Interviewer: The target is the UPF0342 protein GCM10007380_26370 from Bacillaceae: MSVNIHDIAYSLQNALNEHPDLKNLQSLYAQILADPNAKPLFSEFQNFQMTMQQKMMQGAQISPEESTQAQALMAKVSQNPLISNLMQAEQRMNLVIQDLNKIIMKPLEDLYSSLNR

The starting minibinder is: SPLSPEELEGVRLQIMFLNYYARRLKIMIGRESIRPGREELVRKLTRAYERVEDEIERLERIEEEAERQ

Co-folded model of the target and the binder:
Amino acid sequence: MSVNIHDIAYSLQNALNEHPDLKNLQSLYAQILADPNAKPLFSEFQNFQMTMQQKMMQGAQISPEESTQAQALMAKVSQNPLISNLMQAEQRMNLVIQDLNKIIMKPLEDLYSSLNR
Amino acid sequence: SPLSPEELEGVRLQIMFLNYYARRLKIMIGRESIRPGREELVRKLTRAYERVEDEIERLERIEEEAERQ
């Protein structure tokens, strides 16, 4: 009987649920929602991103005024320790996911490389 | 022409914002691409992503030139 790769994938999912970077993300979200300074700033950041998303889906460009607002908001969020830590944790988790994708794709990439020799 | 330190910091902050936003757009594109009936939304998100990437490249050239001083 061949190995069931989906059972292995669910084991990977369990390991991801226990990954320190994911646990840190969950903890930081909870801390942000409980912090009277971080919560309104994080809401402002999310709202601005939603506004930009809607405008860009309608084909609008970021105006100079919106760029200035984004700079000011990014300065505030990067100086807030909870939100800055959240952004870093998201980046670390993204790198974990990227590394896993490389591992998963490696057999196909090796096959295609051998065909191009 | 040279940027002031404040202008260079503004460029760096805008690059940080746009990179974070670009990552979120990629996630949305991937999520919506597998849903039927979302083709117009996916096209709009993809165009938005391309515009953001173009702006990042433009700002990175400005940052790189300023850093050669």

How does it sit?

Designer: Every structure and binding outcome here is a model's prediction, not a measurement. The binder's first helix lays Leu13, Met16 and Phe17 around target Met74, Tyr20 against target Phe45, and Tyr21 against target Met52, Gln53 and Met56. Its second helix covers target Met56 and Met57. This design is our initial reference.

Interviewer: What about L41Y, L45Y and A48E? Both leucines touch target Met57, and the alanine touches target Met56.

Designer: Predicted affinity decreases, and no reliable pose emerges. Two rings and a charge may suit these greasy methionines poorly, though their effects cannot be separated.

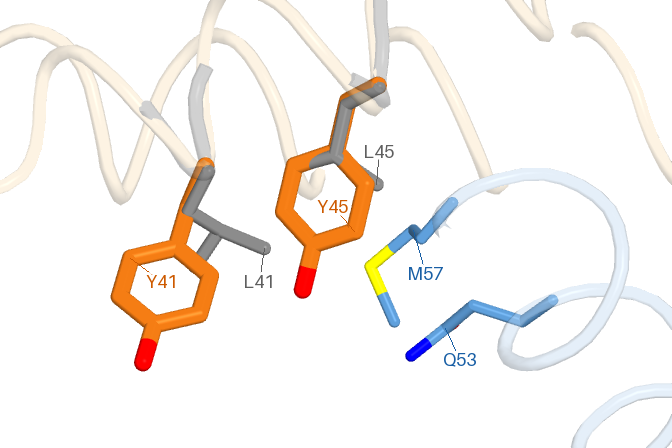
L45Y and L41Y overlaid on the earlier pose near target Gln53 and Met57, with old side chains gray, new ones orange and target residues blue. The close-ups each come from a single predicted structure, whose polar contacts are dashed; only those that persist from model to model count as bonds in the text.

Interviewer: And L13V, L41S and R51Q? Leu13 meets target Gln71, Met74 and Ala75, Leu41 target Met57, and Arg51 target Gly59.

Designer: That design is inferior by the score, and its placement is uncertain. All three side chains shorten, possibly losing their reach.

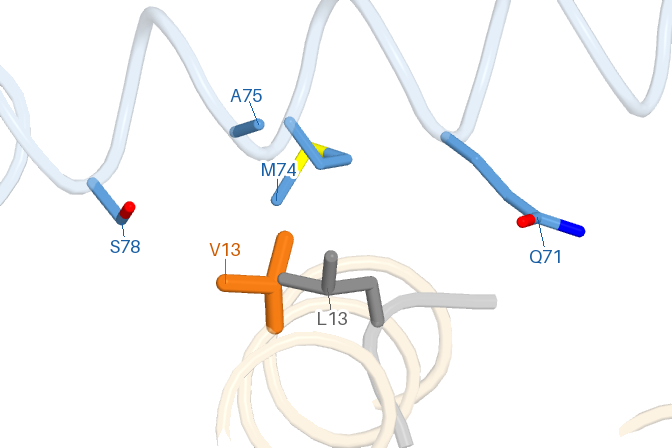
L13V beside target Gln71, Met74, Ala75 and Ser78.

Interviewer: K44E alone, where the lysine rests on target Met57?

Designer: Predicted binding is reduced, without a dependable pose. Lysine's long hydrocarbon stem may cover methionine better than glutamate can, or the charge reversal may matter.

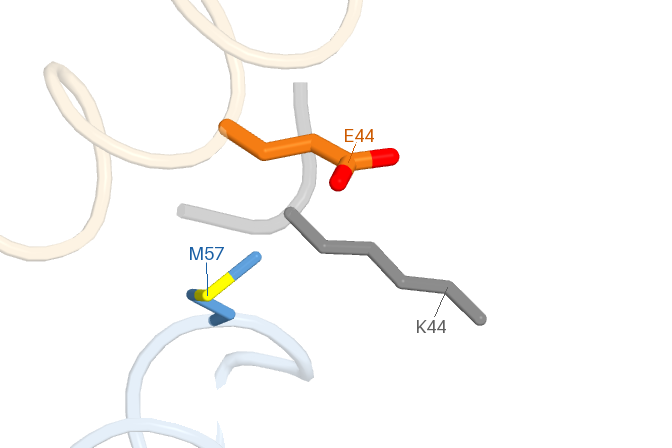
K44E beside target Met57.

Interviewer: Y20H? The tyrosine contacts target Phe45, Gln49, Met87 and Glu90, hydrogen-bonding to the last.

Designer: Predicted affinity is lower, and the model cannot settle on an arrangement. Histidine is probably too short and polar to both cover the hydrophobic residues and reach the glutamate.

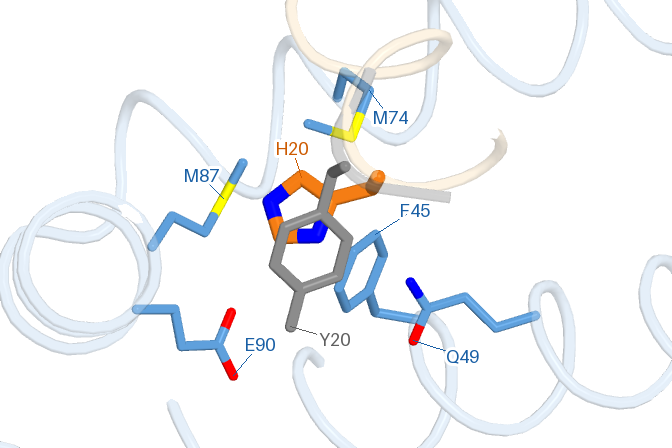
Y20H among target Phe45, Gln49, Met74, Met87 and Glu90.

Interviewer: What of K44V, L45M and R51T? Lys44 and Leu45 lie on target Met57, and Arg51 on target Gly59.

Designer: The design is inferior by the score, with no trustworthy pose to explain why. We still have the starting reference.

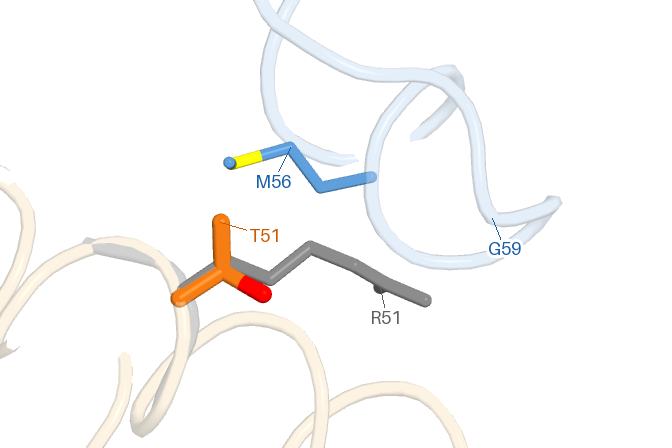
R51T overlaid on the earlier pose near target Met56 and Gly59.

Interviewer: A48V, at the alanine touching target Met56?

Designer: Predicted affinity increases greatly, making this the reference. Valine reaches both target Met56 and Met57. Binder Tyr21 gains a hydrogen bond to target Gln53, Leu45 now touches that glutamine, and Arg51 hydrogen-bonds to the target's Met56 backbone. A little extra hydrophobic bulk seems to seat the helix better in this setting.

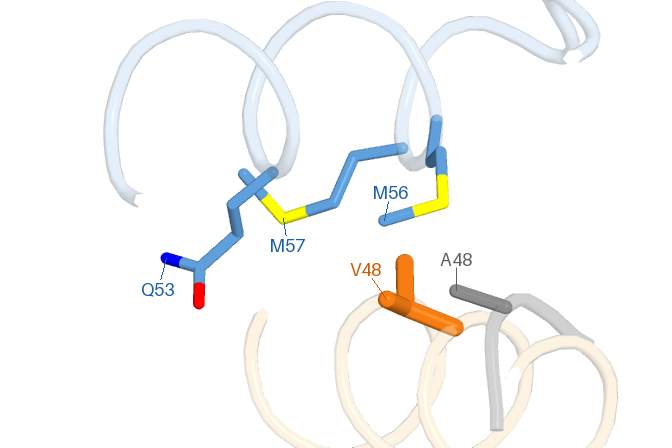
A48V beside target Gln53, Met56 and Met57.

Interviewer: L45F, with that leucine now against target Gln53 and Met57?

Designer: Predicted binding is sharply reduced. Phenylalanine keeps only Met57. Binder Arg23 picks up target Glu90 while Gln14 leaves target Ser67, suggesting that the rigid ring shifts the whole binder.

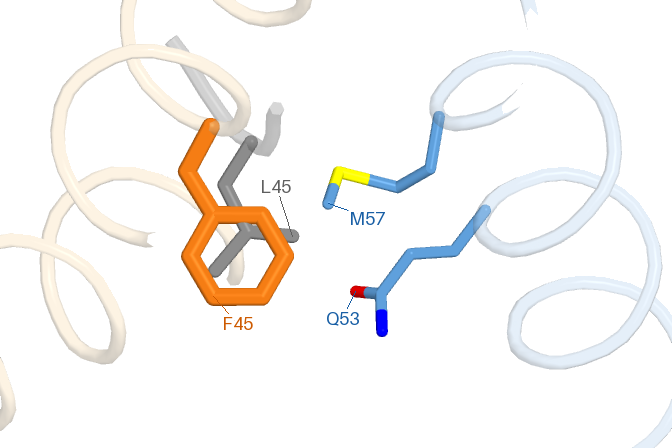
L45F beside target Gln53 and Met57.

Interviewer: Q14L, Y21L and L25I? Gln14 touches target Ser67 and Gln71. Tyr21 contacts target Gln49, Met52, Gln53 and Met56, hydrogen-bonding to Gln53, which Leu25 only grazes.

Designer: Predicted affinity is higher, and all three carry forward. Leu14 makes only glancing contacts, Leu21 lies against target Gln49 and Gln53, and Ile25 rests on Gln53. The binder backbone at Phe17 and Leu21 hydrogen-bonds to target Gln49, although Arg24 loses its salt bridge to target Glu90 and Leu45 leaves Gln53. The helix may nestle closer, but no single substitution can take the credit.

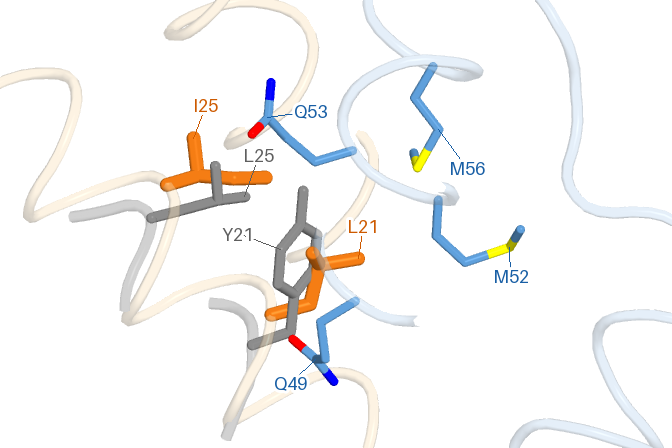
Y21L and L25I near target Gln49, Met52, Gln53 and Met56.

Interviewer: L21P, replacing that leucine against target Gln49 and Gln53?

Designer: Predicted affinity decreases steeply, and no convincing pose remains. Proline lacks a backbone amide hydrogen and likely distorts the helix in the middle of the interface.

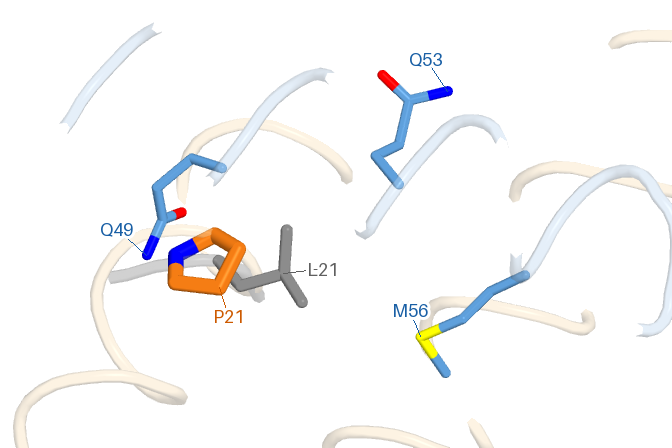
L21P overlaid on the earlier pose near target Gln49, Gln53 and Met56.

Interviewer: Consider L13M, L21Q, R23I and L41R. Leu13 sits by target Met74 and Leu21 by target Gln49 and Gln53. Arg23 brushes target Gln91 and Asn94, and Leu41 brushes target Met57.

Designer: Together they are inferior by the score. Met13 keeps the leucine's contacts, Gln21 hydrogen-bonds to the target's Gln49 backbone, Ile23 meets target Gln91, and Arg41 stays peripheral. Binder Arg24 regains its salt bridge, but Phe17 loses target Met52 and its bond to Gln49. The new polar contacts apparently cannot offset a looser center.

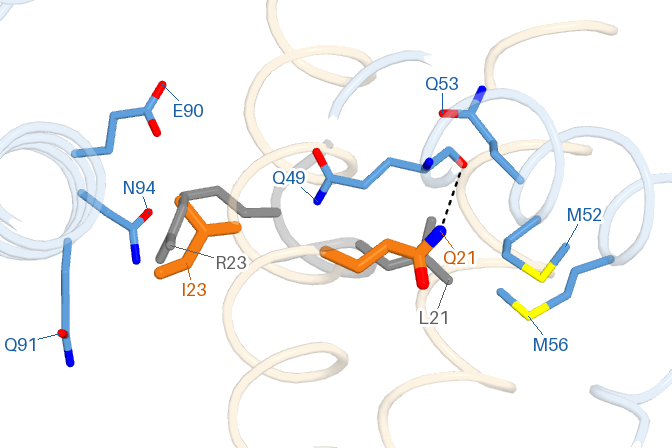
L21Q and R23I near target Gln49, Met52, Gln53, Met56, Glu90, Gln91 and Asn94.

Interviewer: L14V, L21K, R24Y and L45Q? Leu14 skims target Ser67, Ala70 and Gln71, Leu21 contacts target Gln49 and Gln53, Arg24 target Met50, and Leu45 target Met57.

Designer: Predicted affinity is much lower, with the binder's position unresolved. Trading two interface leucines for a charged and a polar residue is a plausible cause.

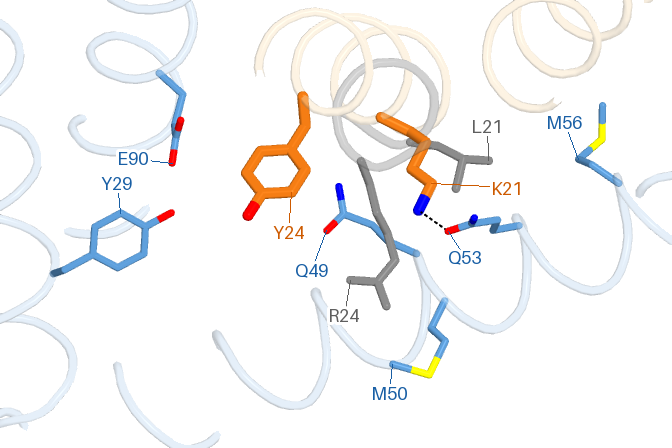
L21K and R24Y near target Tyr29, Gln49, Met50, Gln53, Met56 and Glu90.

Interviewer: E63R, where the glutamate has no lasting contact with the target?

Designer: Predicted binding is essentially unchanged, so the reference stands. Arginine makes no lasting contact either, which probably explains the indifference to charge.

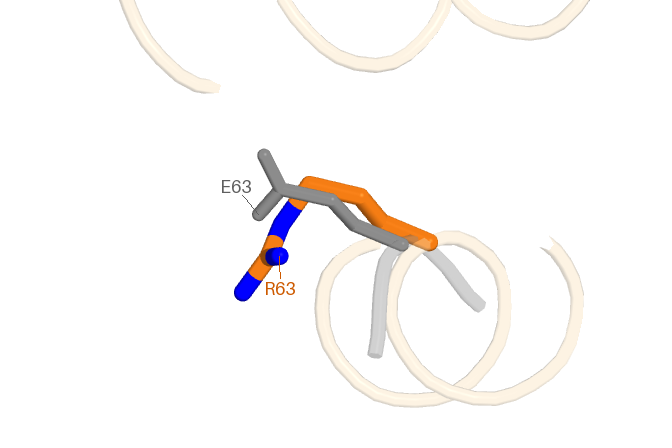
E63R, with no target residue close enough to draw.

Interviewer: G10Q, Y20M and L21Y? Gly10 grazes target Gln71, Tyr20 spans target Phe45 to Glu90, and Leu21 bonds to target Gln49.

Designer: This design is far inferior by the score and has no reliable pose. Methionine cannot replace tyrosine's hydroxyl, which may matter. Tyr21 is accommodated in earlier references, so it is hard to blame alone.

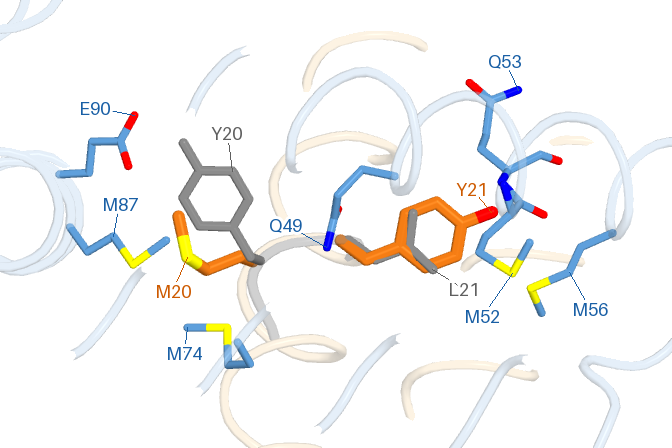
Y20M and L21Y overlaid on the earlier pose near target Gln49, Met52, Gln53, Met56, Met74, Met87 and Glu90.

Interviewer: L13G, Y20N, R24K and K44E? The current residues touch, respectively, the target's Met74 patch, Phe45 patch, Met50 and Met57.

Designer: Predicted binding is greatly reduced. Gly13 and Glu44 scarcely reach their methionines. Asn20 keeps target Phe45 but loses Met87 and Glu90. Asn20 and Lys24 hydrogen-bond to target Gln49, while the bonds from the binder backbone disappear. Lost hydrophobic coverage likely outweighs the new bonds.

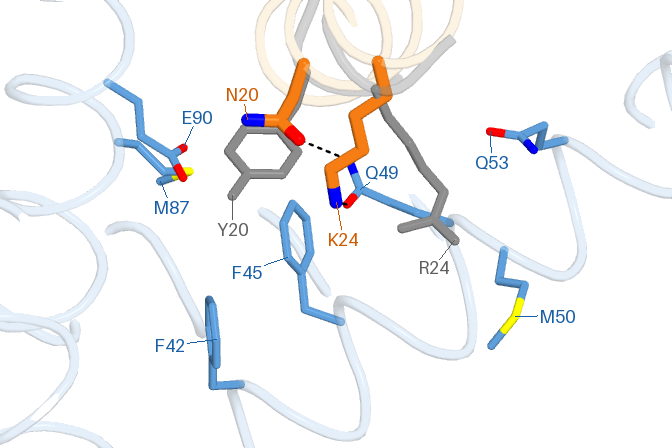
Y20N and R24K near target Phe42, Phe45, Gln49, Met50, Gln53, Met87 and Glu90.

Interviewer: R24T, P36E, V48A and D54A? Arg24 touches target Met50 and Val48 target Met56 and Met57. Loop residue Pro36 and second-helix Asp54 have no steady target partners.

Designer: Predicted affinity increases, and this becomes the reference. Thr24 just brushes target Gln53, while Glu36 and Ala54 stay clear of the target. Ala48 retains both methionines, binder Leu21 gains target Met52, and Arg51 gains target Gly59. Valine thus seems dispensable in this setting, though the contacts don't reveal which substitution helps.

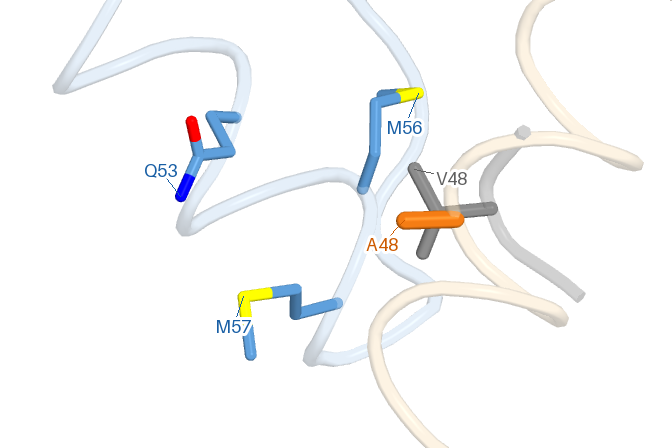
V48A beside target Gln53, Met56 and Met57.

Interviewer: M28T, where the methionine leans on target Gln53?

Designer: Predicted binding is about the same, so the reference keeps methionine. Thr28 loses steady contact, binder Leu45 takes up target Gln53, and Arg23 slips off target Glu90. This edge contact appears replaceable.

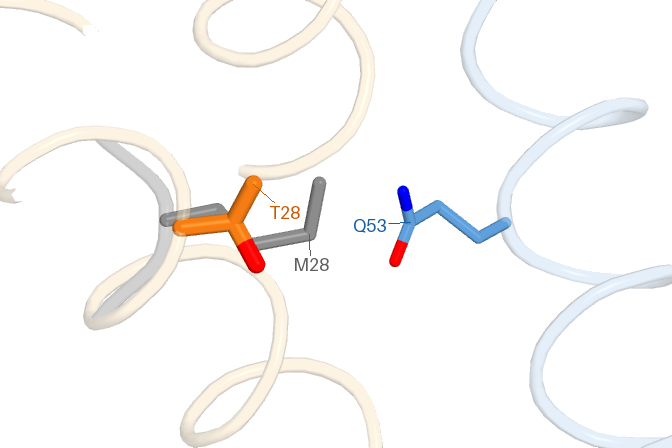
M28T beside target Gln53.

Interviewer: Which design is best overall?

Designer: The one carrying Q14L, Y21L, R24T, L25I, P36E and D54A, with position 48 back at alanine. Its predicted affinity is far higher than the start's, and its interface is confidently modelled: SPLSPEELEGVRLLIMFLNYLARTIKIMIGRESIREGREELVRKLTRAYERVEAEIERLERIEEEAERQ

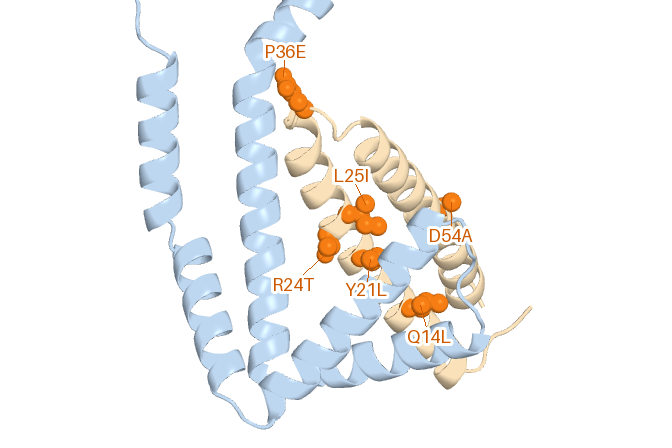
The final complex, target pale blue and binder pale orange, with side chains that differ from the start as orange spheres.

Interviewer: What does this target want from a binder?

Designer: The predictions favor a hydrophobic first-helix face, with Leu13, Met16 and Phe17 around target Met74, and Phe17 also reaching target Phe45, Phe48 and Met52. They favor tyrosine at 20, joining hydrophobic packing to a hydrogen bond with target Glu90, which binder Arg23 meets in a salt bridge. Leu21 and Ile25 suit the target's Gln49 to Gln53 stretch, though they were introduced only as part of a group.

On the second helix, they favor Lys44, Leu45, a small nonpolar residue at 48, Arg51 and Val52 over target Met56 and Met57. They disfavor histidine at 20, proline at 21, glutamate at 44, phenylalanine at 45, and generally trading hydrophobic coverage for polar contacts.